Interviewer: The target is a UspA-domain universal stress protein from Alteromonadales: MSLKHILMPVDLAFNELVEREVSMALKLLDDDGVIDILFVDDTASHRRMAITAVSDRLTEKHSATELAVQAMFDAIIPKWNRGRCIIRHGAVSDEVVAQAKKSNADAIVMASAKPKFRSYLLGSNAAKIVRHAHCSVFVVR

The starting nanobody is: QLQLVESGGGLVQAGGSMRLSCAASRNVRFYAMGWHRQAPGKQRELVAKILVLITDYADSVKGRFTISRDNTKNTVYLQMNSLKVEDTAVYYCAASEDKRNFDYWGQGTQVTVSS

Computed backbone of the complex, before any changes:
């Protein structure tokens, strides 16, 4: 299997699963492939900022969230595999599925929810993503 | 500017064990880290590599050496078991921001295996 483009949804809180996610993505990825990270902000305050619209004003007024997501991307993805650092607003599962389709991702690599609580169960976002994604979904535990 | 300092080398009898440490001056959690060795008159060779959780080893040390990392101490280890006289070398810790090339090197630590 030759994967050129992996989408990796992330949480801004570093946890023990982030190393497993990156390692899985790197094992699956073709040598010249890229990893996009996707942060989905589902808070009401960010929806009012209209960050989904591209404009010169919005570009000049980057949020602290954008800086944090970029810092995480640069910290966790090797330079030679960096694709895009993507921020979306909305329901997590919907935005992940939509972005994977829009980017024509070959696979999604993501963490299971709540590693310390019933780790054998998928979180609701992971379950929805697995159900609705157009591509293979790899869920790391 | 990343700095790497090796420790733990010395003299050991064949069949023995030794653990090398590489202290990094900053967080190397997501760097490609490696141990290389150079015996007298030979070229430096990669012994073990770790990238996040992915490890790889030279065939000559597989099953005997283990690379690991403690992110809370910014330290990479090389556990060397069942040592052979042929393992005698200067061991270097290295770090990479490039897939193929190691950009940062320590000064090395001597490992001598006597029969």
């Amino acid at each position: 299997m030759s994967l050129k483009h992996i989408l990796m949804p992330v949480d801004l809180a570093f946890n023990e699963l982030v190393e497993r996610e990156v390692s899985m993505a790197l094992k699956l990825l073709d040598d010249d492939g890229v990893i996009d990270i996707l942060f989905v902000d589902d808070t009401a305050s960010h929806r009012r900022m209209a960050i989904t619209a591209v404009s010169d004003r919005l570009t000049e007024k980057h949020s602290a969230t954008e800086l944090a997501v970029q810092a995480m991307f640069d910290a966790i993805i090797p330079k030679w595999n960096r694709g895009r650092c993507i921020i979306r607003h909305g329901a997590v599962s919907d935005e992940v599925v939509a972005q994977a389709k829009k980017s024509n991702a070959d696979a999604i690599v993501m963490a299971s929810a709540k590693p310390k609580f019933r780790s054998y169960l998928l979180g609701s976002n992971a379950a929805k993503i697995v159900r609705h994604a157009h591509c293979s979904v790899f869920v790391v535990r | 500017q990343l700095q790497l300092v090796e420790s733990g080398g010395g003299l050991v009898q064949a069949g023995g064990s030794m653990r090398l440490s590489c202290a990094a001056s900053r967080n190397v959690r997501f760097y490609a880290m490696g141990w290389h060795r150079q015996a007298p008159g030979k070229q430096r060779e990669l012994v073990a590599k770790i990238l996040v959780l992915i490890t790889d080893y030279a065939d000559s040390v597989k099953g005997r050496f283990t690379i690991s990392r403690d992110n809370t101490k910014n330290t990479v280890y090389l556990q060397m078991n069942s040592l052979k006289v042929e393992d005698t070398a200067v061991y270097y810790c290295a770090a990479s921001e490039d897939k193929r090339n190691f950009d940062y090197w320590g000064q090395g630590t001597q490992v001598t295996v006597s029969s």

Structures and outcomes alike are computed predictions, not laboratory measurements.

Numbering sequentially along each chain, what happens with tyrosine in place of the binder's Arg29 in CDR1 and leucine in place of Ile54 in CDR2?

Designer: The pair is predicted to be damaging. Neither parent nor mutant has a reliably modelled position on the target, so contacts cannot explain it.

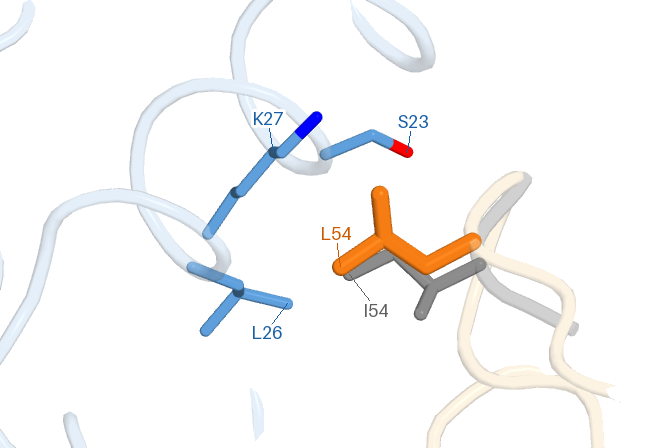
Leucine (orange) in place of Ile54 (gray), with target Ser23, Leu26 and Lys27 (blue). These views use one predicted model apiece and draw its polar contacts as dashes; the text follows the consensus of the predictions, so the two can differ.

Interviewer: And lysine in place of Arg29, with threonine in place of Ile54?

Designer: Also damaging, by prediction. Lysine keeps the charge and threonine the branching, but the binder's placement stays uncertain.

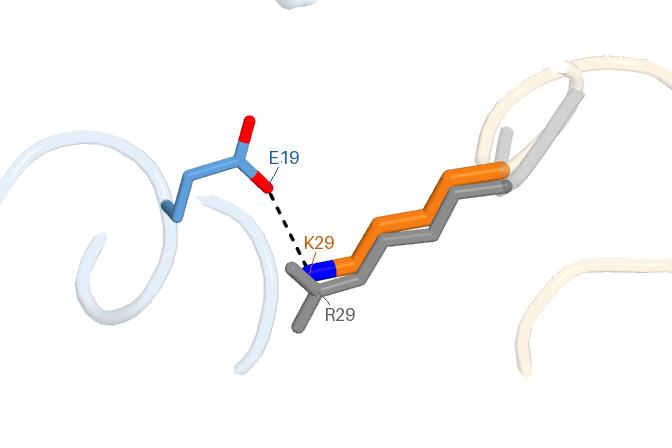
Lysine in place of Arg29, with target Glu19.

Interviewer: What about glutamine in place of Ile54 and methionine in place of CDR3's Glu97?

Designer: That is predicted to be damaging. CDR2 becomes more polar and CDR3 loses a charge, with no dependable contacts to interpret.

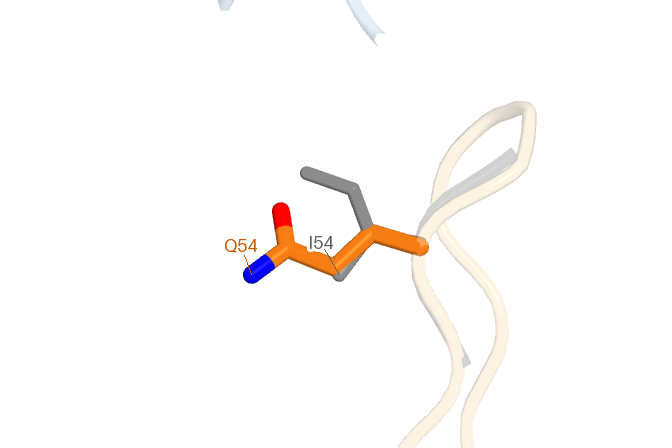
Glutamine in place of Ile54.

Interviewer: Glutamine in place of Arg29, glycine in place of Arg100 and tryptophan in place of Phe102?

Designer: The prediction is damaging. Two positive charges go and a CDR3 aromatic grows, without settling the binder.

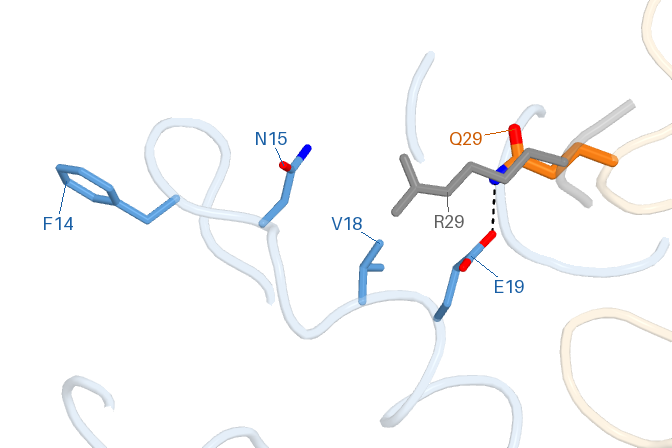
Glutamine in place of Arg29, with target Val18 and Glu19.

Interviewer: Isoleucine in place of Phe30 and serine in place of Val52?

Designer: They are predicted to be damaging. CDR1 loses a ring and CDR2 gains a hydroxyl, but the structure is too uncertain to supply a reason.

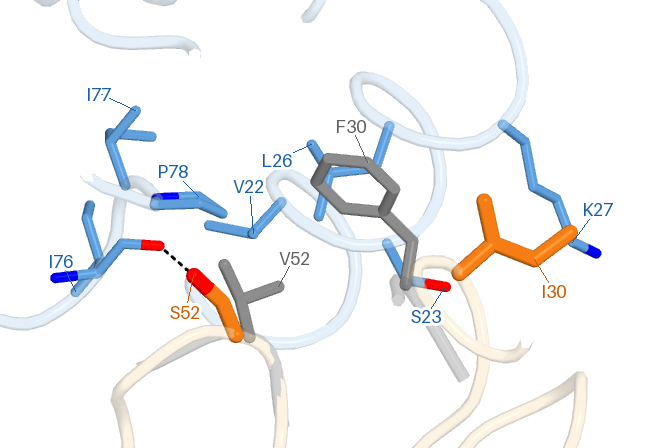
Isoleucine and serine in place of Phe30 and Val52, with target Val22, Leu26 and Ile76.

Interviewer: Alanine in place of Leu53 and valine in place of Ile54?

Designer: Shortening both CDR2 side chains is predicted to be damaging, again without trustworthy contacts. The starting sequence remains the parent.

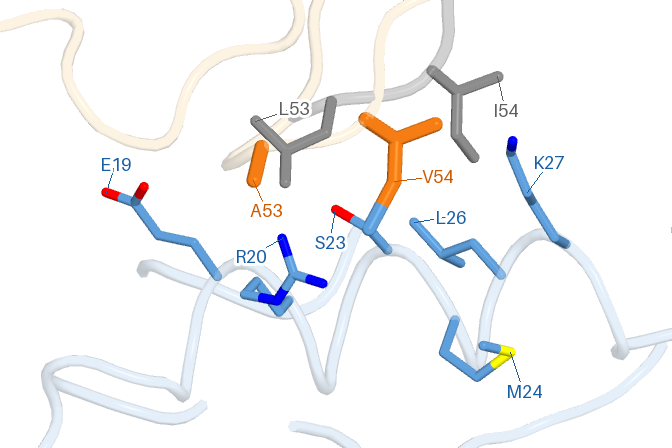
Alanine and valine in place of Leu53 and Ile54, with target Arg20, Ser23 and Leu26.

Interviewer: Glutamine in place of Arg29, now with threonine in place of Tyr31?

Designer: This mutant is predicted to be strongly advantageous and becomes the parent. A defined interface emerges, where Gln29 lies against target Glu19 and hydrogen-bonds to it through its amide. Thr31 makes no lasting contact. Since the same glutamine appears in a losing mutant, removing the bulky tyrosine may matter, but neither substitution is isolated.

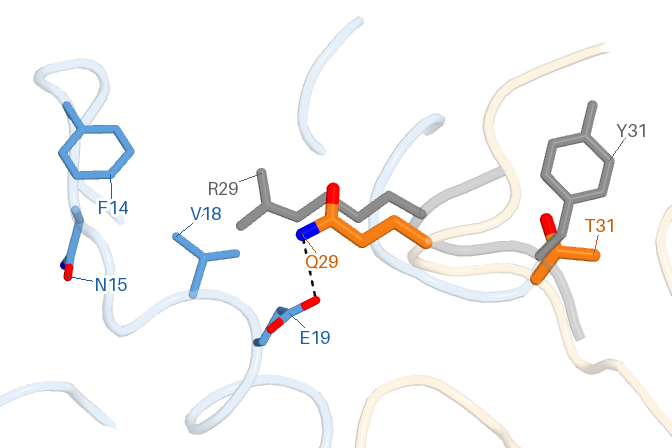
Glutamine and threonine in place of Arg29 and Tyr31, with target Val18 and Glu19.

Interviewer: Tryptophan in place of both Lys99 and Arg100?

Designer: Severely damaging, the prediction says. In the parent, Lys99 only grazes target Trp80, while Arg100 rests against it and hydrogen-bonds to target Asp31's backbone. The mutant loses its defined placement, perhaps because rigid rings cannot reproduce arginine's flexible, polar reach.

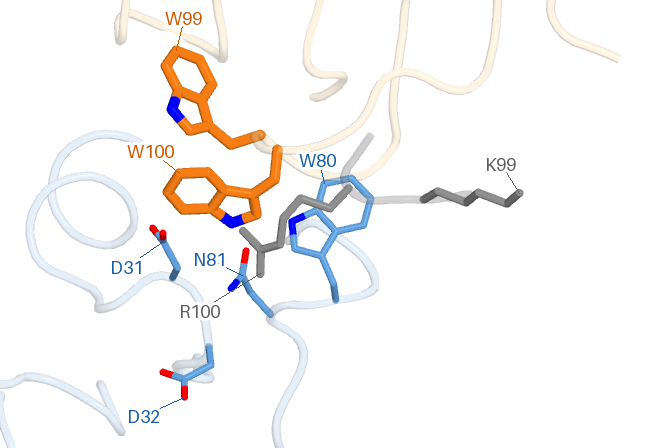
Tryptophans in place of Lys99 and Arg100, with target Asp31 and Trp80.

Interviewer: Asparagine in place of Phe30, valine in place of Leu51 and glycine in place of Leu53?

Designer: They are predicted to be very damaging, leaving no reliable arrangement. The parent's Phe30 nestles among target Val18, Glu19, Val22, Ala75 and Ile76. Leu51 meets target Leu26, and Leu53 lies along target Glu19, Arg20 and Ser23. Shrinking all three probably removes too much nonpolar contact.

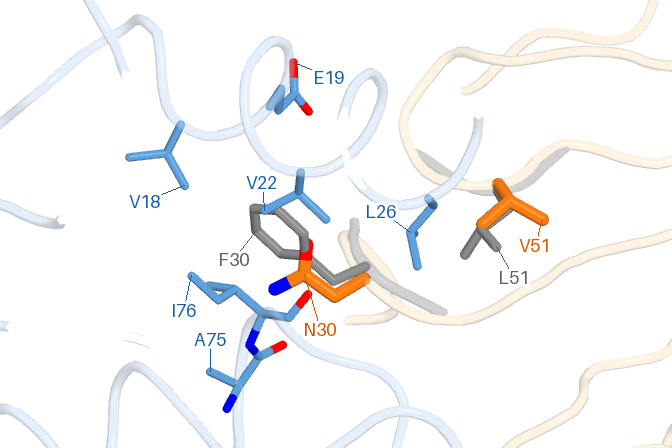
Asparagine and valine in place of Phe30 and Leu51, with target Val22, Leu26 and Ile76.

Interviewer: Methionine in place of Phe30, serine in place of Leu53 and tryptophan in place of Arg100?

Designer: Heavy damage is predicted, and the placement becomes uncertain. Methionine stays hydrophobic, but contacts in all three loops change together, so it cannot be judged alone.

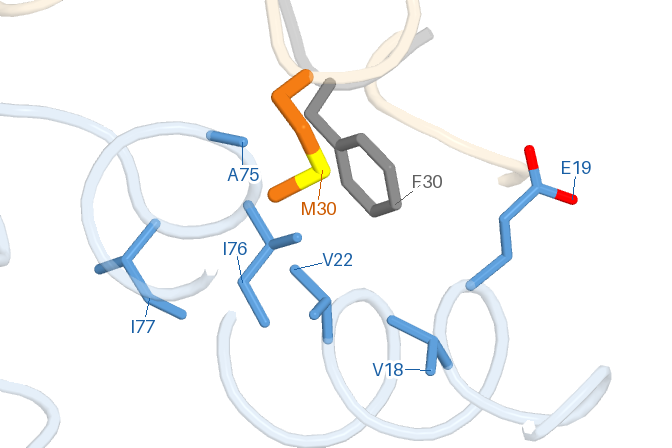
Methionine in place of Phe30, with target Val18, Val22 and Ile76.

Interviewer: Arginine in place of Phe30, asparagine in place of Val52 and leucine in place of Ser96?

Designer: This is predicted to be severely damaging, with no credible complex. The parent's Val52 touches target Glu19, and Ser96 touches target Trp80. Leucine might crowd that ring, while arginine's charge probably suits Phe30's largely nonpolar surroundings poorly.

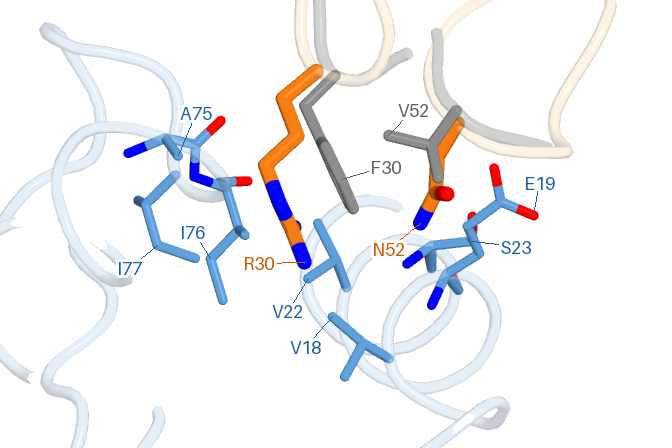
Arginine and asparagine in place of Phe30 and Val52, with target Glu19, Val22 and Ile76.

Interviewer: Leucine in place of Ala32, threonine in place of Asp56 and alanine in place of Ser96?

Designer: Together they are predicted to be advantageous, and this mutant becomes the parent. CDR1's Leu32 reaches target Trp80, where Ala32 has no consistent contact. Ala96 keeps serine's contact with that ring, and Leu51 additionally meets target Pro78. Position 56 has no steady partner either way. A more hydrophobic surround for the tryptophan plausibly helps, though no single substitution can take the credit.

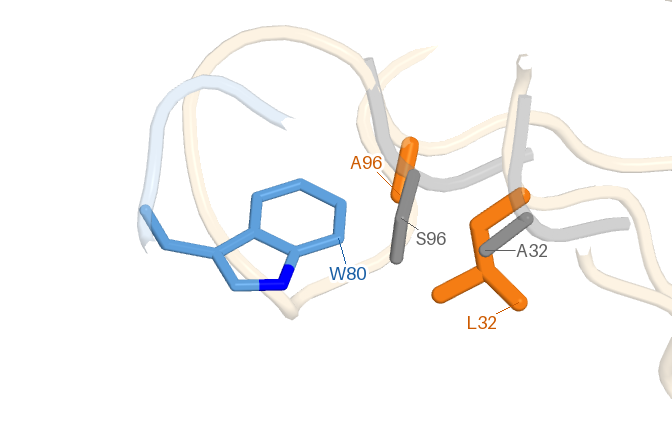
Alanine and leucine in place of Ser96 and Ala32, with target Trp80.

Interviewer: Arginine in place of Gln29, aspartate in place of Phe30 and leucine in place of Asp98?

Designer: The combination is predicted to be very damaging, and the binder is no longer reliably placed. Leucine cannot keep Asp98's salt bridge to target Lys79, and aspartate would face a hydrophobic patch. Either could outweigh any attraction between arginine and target Glu19, Gln29's partner.

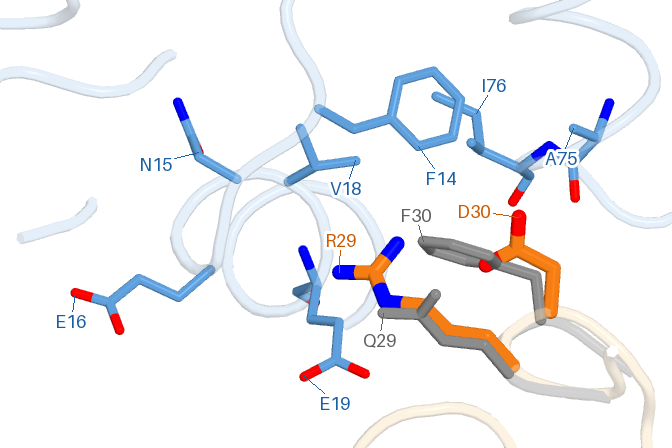
Aspartate and arginine in place of Phe30 and Gln29, with target Val18, Glu19 and Ile76.

Interviewer: Glutamine in place of Phe30, valine in place of Leu51 and serine in place of Leu53?

Designer: Prediction makes this strongly damaging, with no settled interface. Two hydrophobic contacts turn polar, and valine may fall short of target Leu26 and Pro78.

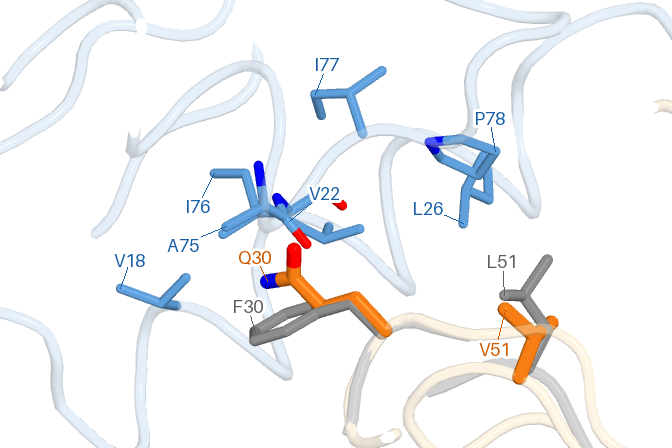
Glutamine and valine in place of Phe30 and Leu51, with target Val22, Leu26 and Pro78.

Interviewer: Asparagine in place of Leu53 and phenylalanine in place of Asp98?

Designer: These are predicted to be severely damaging. Asn53 hydrogen-bonds to target Ser23, as Leu53's backbone does, but loses leucine's packing. Phe98 leans on target Lys79 without the salt bridge. Elsewhere, Phe30 loses target Val18, Ile54 loses target Ser23, and framework Asn71 loses its hydrogen bond to target Glu19, suggesting a wider loosening.

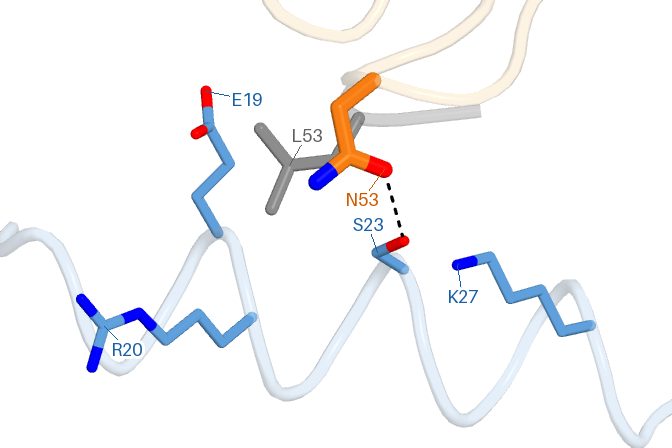
Asparagine in place of Leu53, with target Glu19, Arg20 and Ser23.

Interviewer: Glutamine in place of Phe30 and tyrosine in place of Leu51?

Designer: Very damaging is the prediction, with the placement unresolved. Glutamine gives up the ring's hydrophobic contacts, and tyrosine may be too large beside target Leu26 and Pro78.

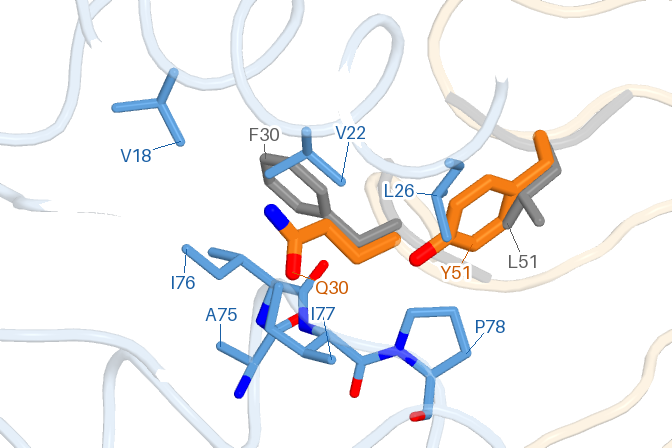
Tyrosine and glutamine in place of Leu51 and Phe30, with target Val22, Leu26 and Pro78.

Interviewer: Serine in place of Phe30, tyrosine in place of Glu97 and methionine in place of Arg100?

Designer: This mutant is predicted to be strongly damaging, and it sits differently. Ser30 leaves phenylalanine's patch for target Leu26. Position 97 trades glancing contact with target Lys79 and Trp80 for a backbone hydrogen bond to target Lys27. Met100 meets target Met24 and Lys27 instead of Asp31 and Trp80. The new contacts apparently fail to compensate.

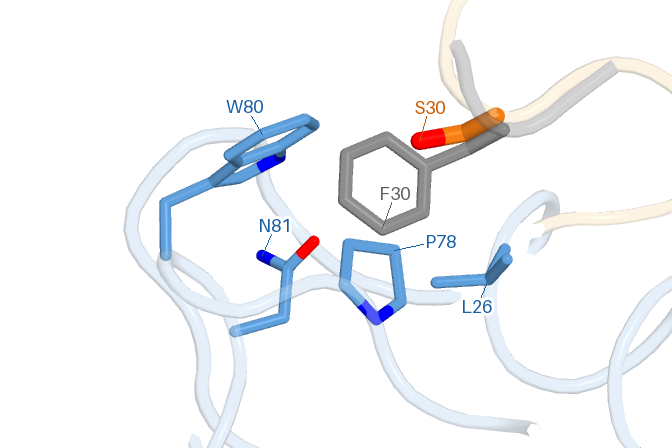
Serine in place of Phe30, with target Leu26, Pro78 and Trp80.

Interviewer: Which design comes out best overall?

Designer: The one carrying Gln29, Thr31, Leu32, Thr56 and Ala96, predicted to be far better than the start: QLQLVESGGGLVQAGGSMRLSCAASRNVQFTLMGWHRQAPGKQRELVAKILVLITTYADSVKGRFTISRDNTKNTVYLQMNSLKVEDTAVYYCAAAEDKRNFDYWGQGTQVTVSS

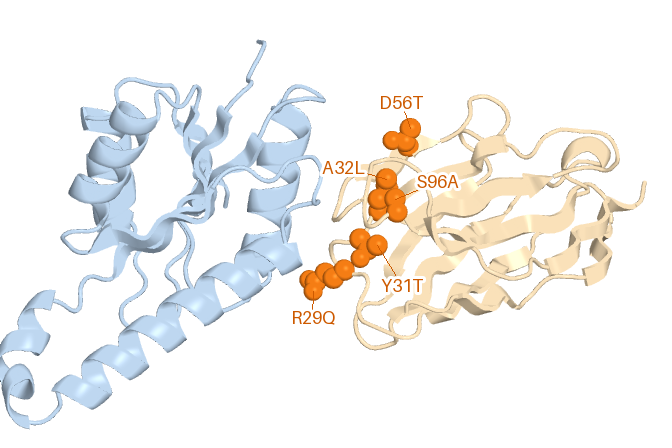
The final complex, target pale blue and binder pale orange, with substituted side chains as orange spheres.

Interviewer: What does this target want from a binder?

Designer: The predictions favor a hydrophobic center: Phe30 against target Val18, Val22, Ala75 and Ile76, with Leu51, Val52, Leu53 and Ile54 along the target helix from Glu19 to Lys27. Beside target Trp80, they favor Leu32 together with a small Ala96.

Polar partners surround that center. Gln29 and Asn71 hydrogen-bond to target Glu19, which also forms a salt bridge with framework Arg69. Acidic Asp98 pairs with target Lys79, and Arg100 reaches target Asp31's backbone.

The predictions disfavor combinations that replace Phe30, shrink Leu53, resize Leu51, or trade the charges at 98 and 100 for hydrophobic bulk. Because the substitutions always come in groups, each position's preference remains an inference.